User: One arginine of this target, a bacterial acylphosphatase, sits between two acidic side chains of an antibody Fv. What surrounds it?

Target: MALGTRNYNVSGQVQGVGYRWFVMRRAHALGIVGWVRNRRDGTVEVWAEGEETVLDELEKELREGPPGASVRELHGGSVNSSGTHTDFIVRY

Starting Fv: VH: QITLKESGPTLVKPTQTLTLTCTVSGFSVTDFSVHWIRQPPGKALEWLGVIEPNDDKYYNAAFMSRLTITKDNSKNQVVLTMNNMDPVDTATYYCARADDYYPSLLYWGQGTLVTVSS VL: DIQMTQSPSSLSASVGDRVTITCKASQDIEDVVAWYQQKPGKAPKLLIYDASTRATGVPDRFSGSGYGTDFTFTISSLQPEDIATYFCQQHVTDVWTFGQGTKLEIK

The predicted pose of the binder on its target:
Amino acid sequence: MALGTRNYNVSGQVQGVGYRWFVMRRAHALGIVGWVRNRRDGTVEVWAEGEETVLDELEKELREGPPGASVRELHGGSVNSSGTHTDFIVRY
Amino acid sequence: QITLKESGPTLVKPTQTLTLTCTVSGFSVTDFSVHWIRQPPGKALEWLGVIEPNDDKYYNAAFMSRLTITKDNSKNQVVLTMNNMDPVDTATYYCARADDYYPSLLYWGQGTLVTVSS
Amino acid sequence: DIQMTQSPSSLSASVGDRVTITCKASQDIEDVVAWYQQKPGKAPKLLIYDASTRATGVPDRFSGSGYGTDFTFTISSLQPEDIATYFCQQHVTDVWTFGQGTKLEIK
């Protein structure tokens, strides 16, 4: 079991289209903890902690997004973690 | 105990601007989004819009040209402003908050009936 | 915005009957549907979220199902206190919409 932490920044038509809620639902289904938030530059930032294989699955879903979204780019990857999260929430 | 209460005028003349205040208790508007919904007598619920803790706003497209939602964090209040009222805007207006975990409206105010007539 | 179309607009049924209400979304909303009960003069009450999950304290005669665009809400054995208007609602995007409602009466 290999635990990891990922920080992503997602660009495109990703705000106001339910992207944050999509991420939250997928993270809950995968047992991933962390958070998602809208950024002032129009992007969505995701902080995800979990097993590396489920994080790979989350990344695949982040690139697709919900039906109303249009993902242009996904930046980021593995980072060092504090390991303090216990749930996955939308952050403001 | 989580509560929301709508207040404002109950009678508005056509073309006037409606201002309603939602006063909340048991939570902070800096932590939770507040939604506005209305219901014309005997008709369907209409979601009007939402204001989020960071002041982001989303509106129903049918109303967005005349609808503004703002908040006063220090008073723990959310304000609905709707311009150019018409008799078809006669409705009960609700403010509401979602559950802690799920984006489903669990907590509702009692509602306030606003009548638009001459 | 996503349209939610309920069917039927109204119905009348007897105590003990199985009641089915449907809701169709104008686009794929996965299972991101809630169902509300509204009794006259009252604010709506949440019954079902995520298409099929009952909210806390909701009797198990209430159920829901569906995925994508077609959703079903069922009362397995209608009780007299179930007289109400029922609404579906999508929250898949940041702009929410309700169905037009189904008025349920006991004959």

Model: All structures and binding effects here are computed predictions, not laboratory measurements. Binder residues are marked HC (heavy chain) or LC (light chain) and numbered sequentially along each chain, without an antibody scheme.

The arginine, target R20, forms salt bridges with HC E52 and LC D94. LC D94 also hydrogen-bonds to target W21 and the backbone of target G16, V17 and G18. Nearby, HC E52, P53 and N54 gather around target Y92.

User: Take HC E52M + LC D31Q + LC T93L + LC D94E. Besides those two acids, this replaces LC T93, which rests on target V17, and LC D31, which has no lasting contact. Is binding better, or not?

Model: Not. It's predicted to be far worse, with no reliable placement on the target. Disturbing both partners of target R20 is a plausible cause, though no swap is isolated. The start remains the working design.

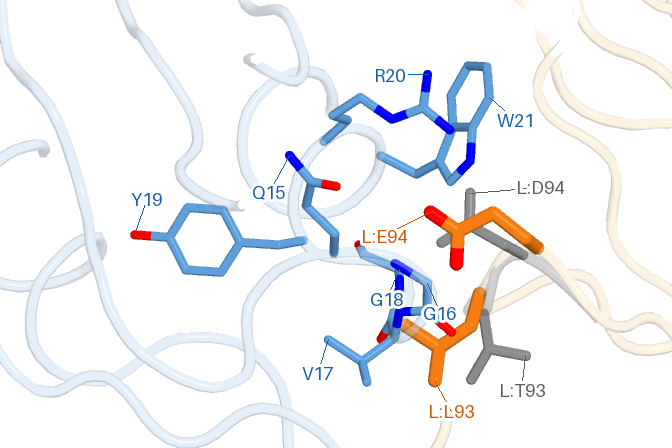
LC D94E and LC T93L are overlaid on the earlier pose beside target Q15 through W21, with old side chains gray, new ones orange and target residues blue. Each close-up shows one of several predicted models, with close polar atoms joined by dashes; the text counts only contacts that most of the models share.

User: HC N54 touches target Y92, HC Y101 grazes target M24 and D87, and LC T93 meets target V17. Is HC N54D + HC Y101R + LC T93G less sticky?

Model: No, about equally sticky in the model, so it isn't kept. HC D54 still touches target Y92, HC R101 meets target H28 and pairs with target D87, and LC E30 reaches target P67. LC G93 only skims the target, so gains and losses may cancel.

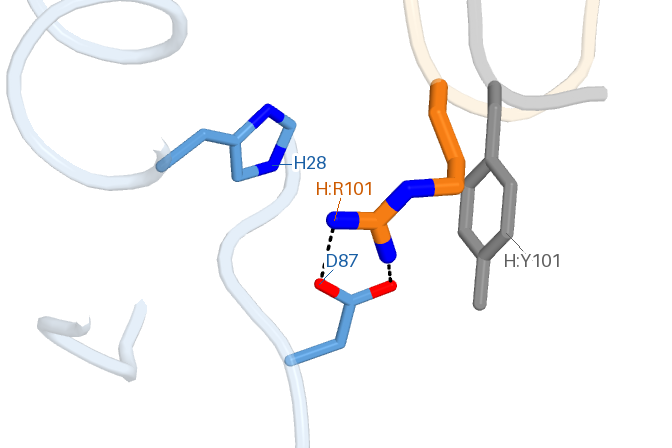
HC Y101R is shown with target H28 and D87.

User: Classify the effect on binding of HC S33D + HC E52D + HC N54S + LC D50R. HC E52 pairs with target R20, all three HC residues border target Y92, and LC D50 brushes target R25.

Model: Sharply decreased, by prediction, and no dependable pose emerges. The shorter HC D52 may fail to reach target R20 despite keeping its charge, but the other swaps could contribute.

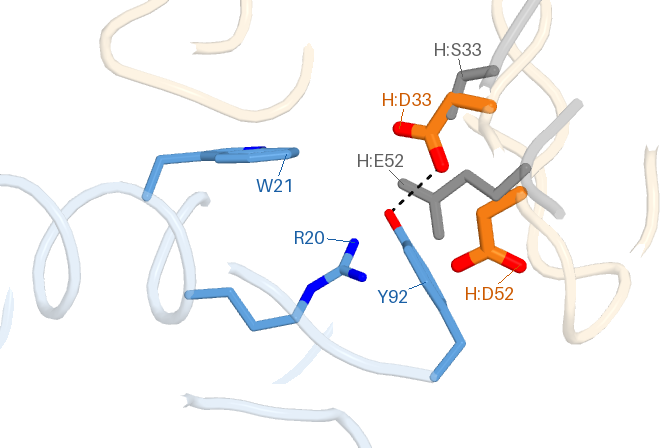
HC E52D and HC S33D appear with target R20, W21 and Y92.

User: Is binding impaired by HC Y101E, replacing the tyrosine that grazes target M24 and D87?

Model: No, it's predicted to be roughly preserved. The glutamate only brushes target M24, suggesting this position contributes little here. The working design stays.

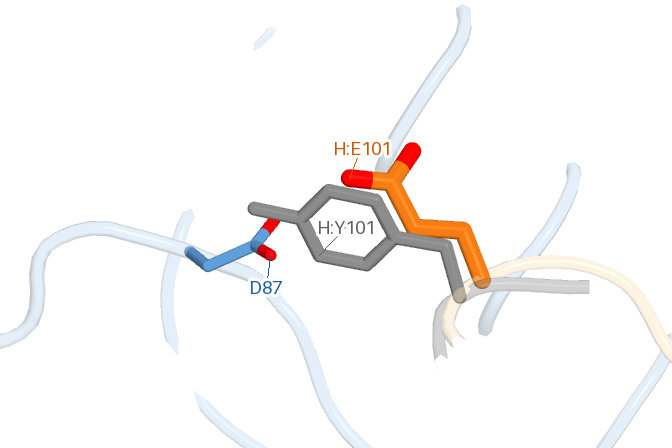
HC Y101E is drawn with target D87.

User: LC T93 lies against target V17. Is binding better after LC T93F, or not?

Model: Not. It's modelled as worse, although phenylalanine keeps target V17 and adds target G68. A bulky ring may fit poorly beside the loop that LC D94 holds.

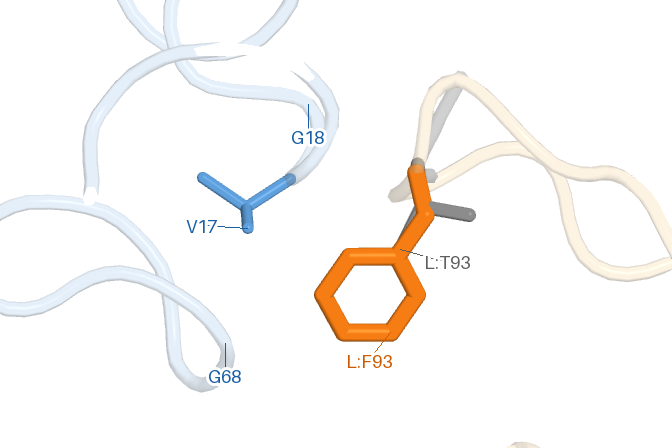
LC T93F appears with target V17, G18 and G68.

User: LC V92 hardly reaches target V17 and G18. With LC V92F, does the binder become less sticky?

Model: No, it's predicted to become stickier. The ring lies against target R25 and P67, probably covering nonpolar surface on the arginine's stalk and the proline that valine cannot. This mutant becomes the working design.

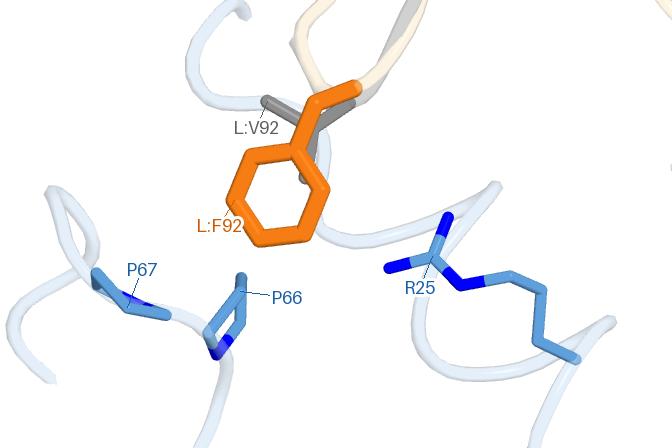
LC V92F is shown with target R25, P66 and P67.

User: Classify LC T93H, again replacing the threonine against target V17: increased, decreased or unchanged binding?

Model: Greatly decreased in the prediction. Histidine keeps that contact and adds a hydrogen bond to the backbone of target V17, so the contacts don't explain the loss. As with phenylalanine, bulk may be the trouble.

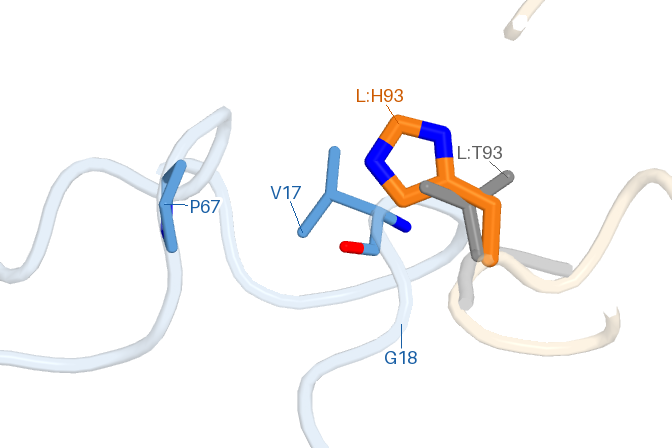
LC T93H is drawn with target V17, G18 and P67.

User: Is binding impaired by HC F32Y + LC F92V + LC V95T? Only LC F92 has steady contacts, with target R25 and P67.

Model: Yes, predicted binding is severely impaired. LC V92 merely grazes target V17 and G18, and the other two make no lasting contact. Losing the ring is the likeliest explanation, though it isn't isolated.

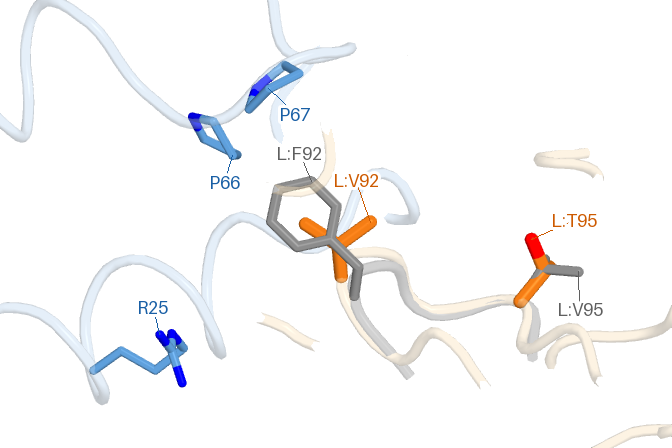
LC F92V and LC V95T appear with target R25, P66 and P67.

User: HC Y58 rests on target G16 and hydrogen-bonds to target N38, while HC S33, D56 and Y101 only skim the target. Is binding better after HC S33L + HC D56E + HC Y58W + HC Y101L?

Model: No, it's computed to be far worse. HC L33 meets target Y92, HC E56 bonds to target N38, and HC L101 loses touch. HC W58 keeps target G16 but loses the bond to target N38, so tyrosine's hydroxyl or smaller size may matter.

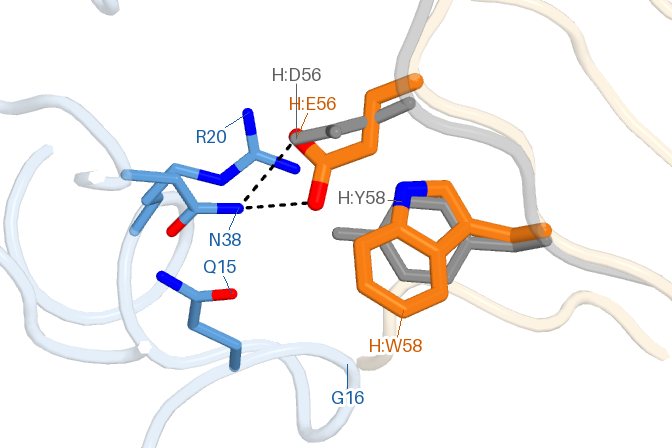
HC Y58W and HC D56E are shown with target Q15, G16, R20 and N38.

User: HC E52 pairs with target R20 and touches target Y92. Does HC E52I alone make the binder less sticky?

Model: Yes, far less sticky by prediction, without a trustworthy pose. Isoleucine cannot balance the arginine's charge, which suggests that the salt bridge anchors this interface.

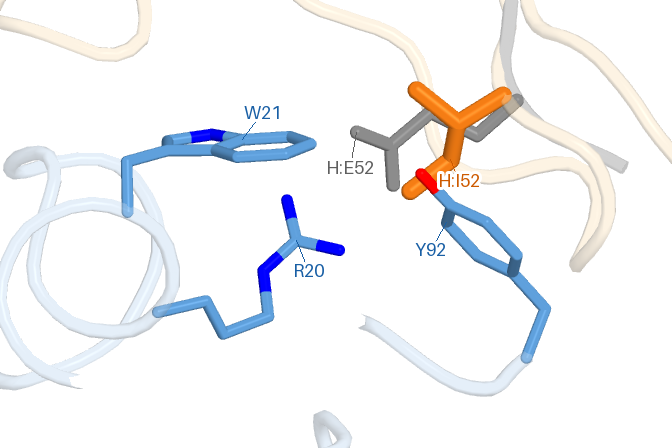
HC E52I is overlaid on the earlier pose near target R20, W21 and Y92.

User: Classify HC D100E + HC S104D + LC F92V. Neither HC residue holds the target, whereas LC F92 covers target R25 and P67.

Model: Predicted binding is greatly decreased. The new acids find no target partner, and LC V92 just brushes target V17, G18 and P67. Removing the ring is again a suspect, though the HC swaps might also disturb their loop.

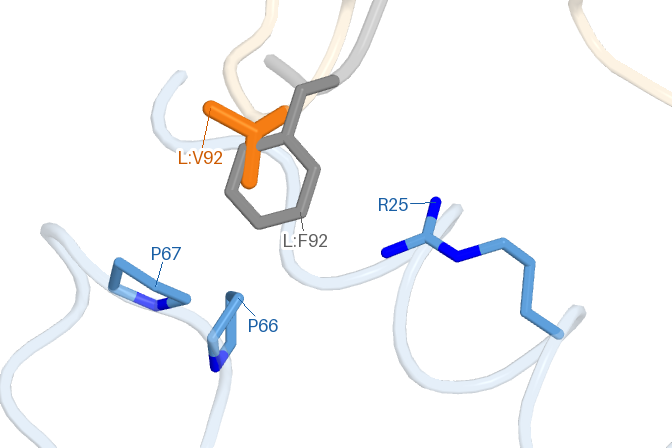
LC F92V is drawn with target R25, P66 and P67.

User: Is binding impaired by HC Y58P, replacing the tyrosine at target G16 and N38?

Model: Yes, heavily impaired in the model, which finds no convincing pose. Proline lacks both the aromatic ring and the hydroxyl, and may distort the backbone.

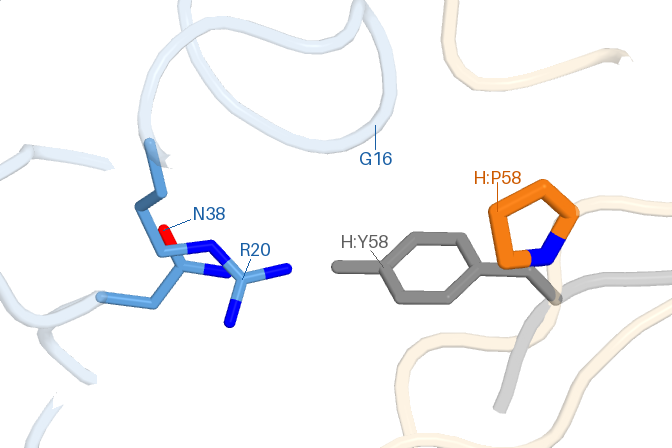
HC Y58P appears with target G16, R20 and N38.

User: HC P53 touches target Y92, HC Y58 meets target G16 and N38, and LC D94 holds the target's loop backbone, R20 and W21. Is binding better after HC P53V + HC Y58H + LC D94Y, or not?

Model: Not. It's predicted to be far worse, with no settled placement. Tyrosine probably cannot replace a small carboxylate nestled against backbone amides and an arginine, although the HC swaps may share the blame.

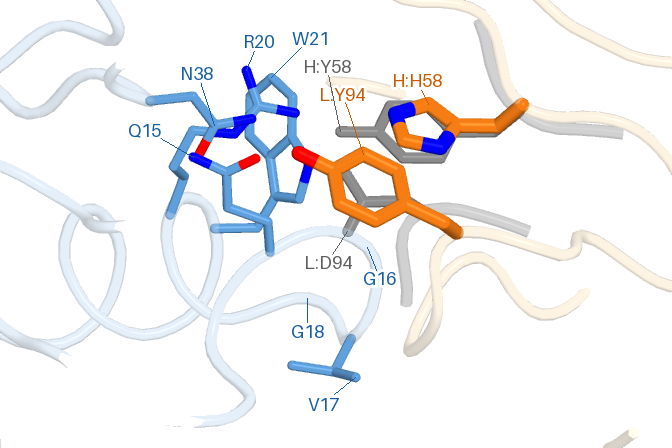
LC D94Y and HC Y58H are overlaid on the earlier pose near target G16, V17, G18, R20 and N38.

User: HC A98R + HC P103M + LC W96Y changes residues with no steady hold on the target. Is this mutant less sticky?

Model: No, it's expected to be stickier, and it becomes the working design. HC M103 lies against target W21 and LC D28 gains target P67, while HC R98 and LC Y96 make no lasting contact. Covering the tryptophan or reshaping the loops could help, but no single swap earns the credit.

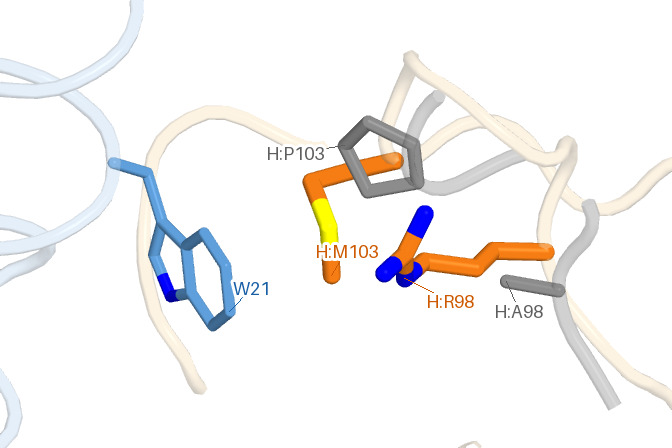
HC P103M and HC A98R are shown with target W21.

User: Classify HC P53Y + HC Y101L + LC F92R + LC D94G. The old residues respectively touch target Y92, graze target M24 and D87, cover target R25, P66 and P67, and grip target R20 and its neighbors.

Model: Computed binding is greatly decreased, with no reliable pose. LC G94 lacks the carboxylate, and LC R92 would bring positive charge near target R25. Either could hurt.

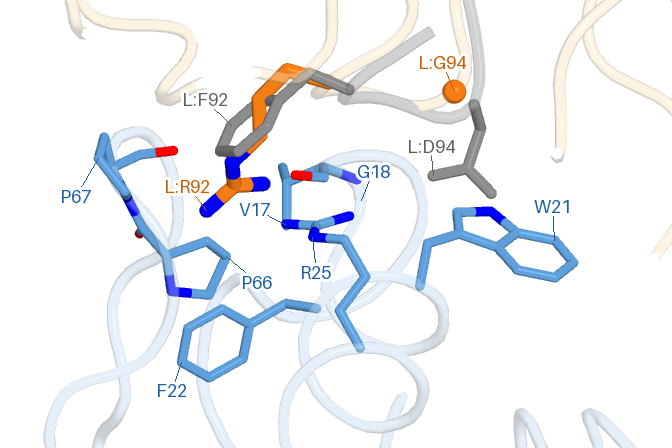
LC D94G and LC F92R are overlaid on the earlier pose near target V17, G18, W21, R25 and P67.

User: Is binding impaired by HC Y102S + HC M103P + HC S104I + LC F92N? HC M103 touches target W21, LC F92 covers target R25, P66 and P67, and the others lack steady contacts.

Model: No, it's about preserved in the prediction, and the working design stays. HC P103 still meets target W21, but LC N92 only skims the surface. HC Y58 loses its bond to target N38, and LC V32 leaves target R25. New contacts may compensate: LC D31 pairs with target R25, LC E30 meets target P67, and HC Y101 reaches target H28. The ring is evidently dispensable in some settings.

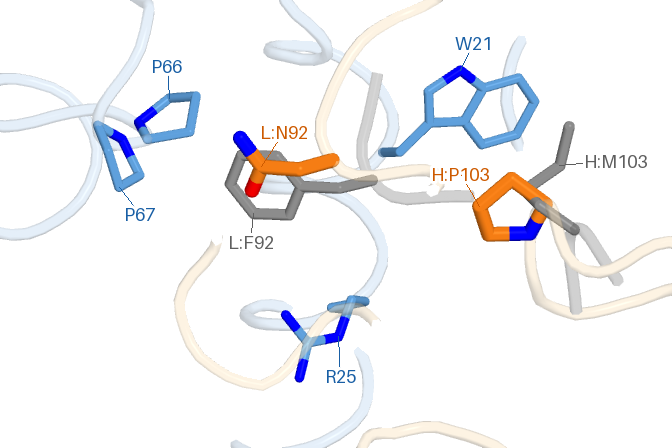
LC F92N and HC M103P appear with target W21, R25, P66 and P67.

User: Is binding better after HC P53M + HC Y101H + HC M103W + LC V32Q? In order, the old residues meet the target at Y92, faintly at M24 and D87, at W21, and at R25.

Model: No, it's modelled as worse. HC M53 and LC Q32 keep their partners, HC H101 loses touch, and HC W103 spans target W21 and M24. LC D94 now leans on target W21 without a hydrogen bond. Crowding is possible, but the contacts give no clear cause.

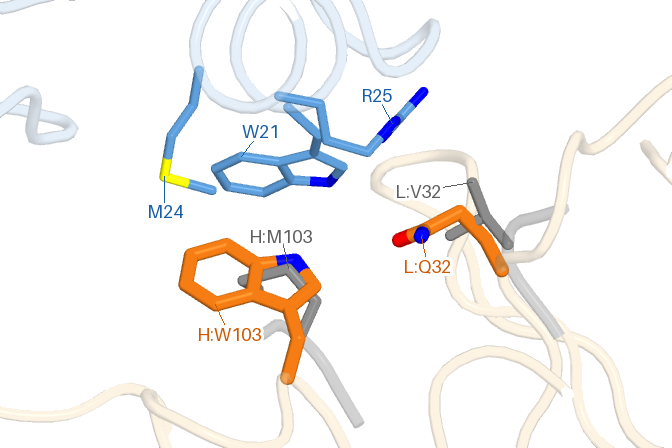
HC M103W and LC V32Q are drawn with target W21, M24 and R25.

User: HC S33 grazes target Y92, HC M103 touches target W21, and HC D99 and LC H91 have no steady partner. Is HC S33P + HC D99L + HC M103P + LC H91S less sticky?

Model: No, it's predicted to be stickier, and all four swaps are kept. HC P33 settles against target Y92 and HC P103 keeps target W21, while HC L99 and LC S91 stay out of contact. HC R98 now hydrogen-bonds to target Y92 and HC Y101 lies on target D87 and I89, although LC D94 loses its bond to target W21. Together, the swaps may seat the HC loops more snugly.

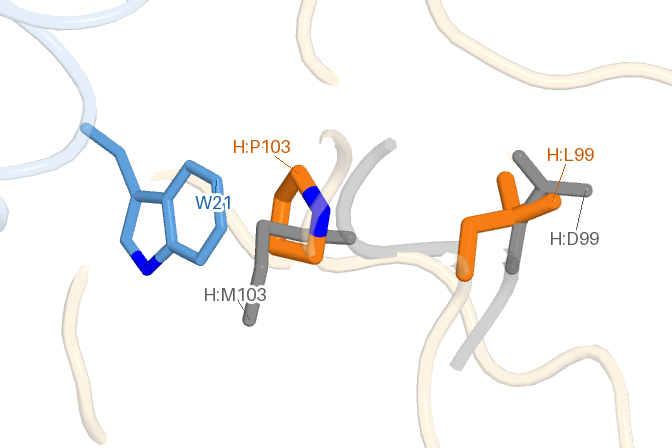
HC M103P and HC D99L are shown with target W21.

User: Which design is best overall?

Model: That mutant, which is predicted to bind far better than the start, with a confidently modelled interface. It carries HC S33P + HC A98R + HC D99L + LC H91S + LC V92F + LC W96Y.

Its sequence: VH: QITLKESGPTLVKPTQTLTLTCTVSGFSVTDFPVHWIRQPPGKALEWLGVIEPNDDKYYNAAFMSRLTITKDNSKNQVVLTMNNMDPVDTATYYCARRLDYYPSLLYWGQGTLVTVSS VL: DIQMTQSPSSLSASVGDRVTITCKASQDIEDVVAWYQQKPGKAPKLLIYDASTRATGVPDRFSGSGYGTDFTFTISSLQPEDIATYFCQQSFTDVYTFGQGTKLEIK

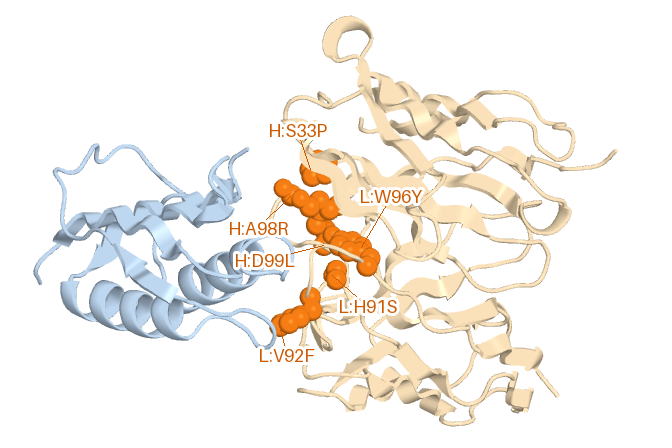
The whole final complex shows the target in pale blue and the binder in pale orange, with side chains that differ from the start as orange spheres.

User: What does this target want from a binder?

Model: The predictions favor two acids at target R20: glutamate at HC 52 and aspartate at LC 94, which also holds the backbone of target G16 through G18. They favor tyrosine at HC 58, against target G16 and N38. Single swaps support HC E52 and HC Y58, while the case for LC D94 rests on contacts and combined swaps.

Around that core, they favor phenylalanine at LC 92 over target R25, P66 and P67. The best design also places HC P33 and HC R98 at target Y92, HC P103 on target W21, HC Y101 across target M24, D87 and I89, and acidic LC E30 by target R25 and R26, though their separate contributions are unresolved.

They disfavor removing or resizing the central acids, replacing HC Y58, and putting a bulky ring at LC 93, where a small residue such as threonine fares better even with fewer contacts.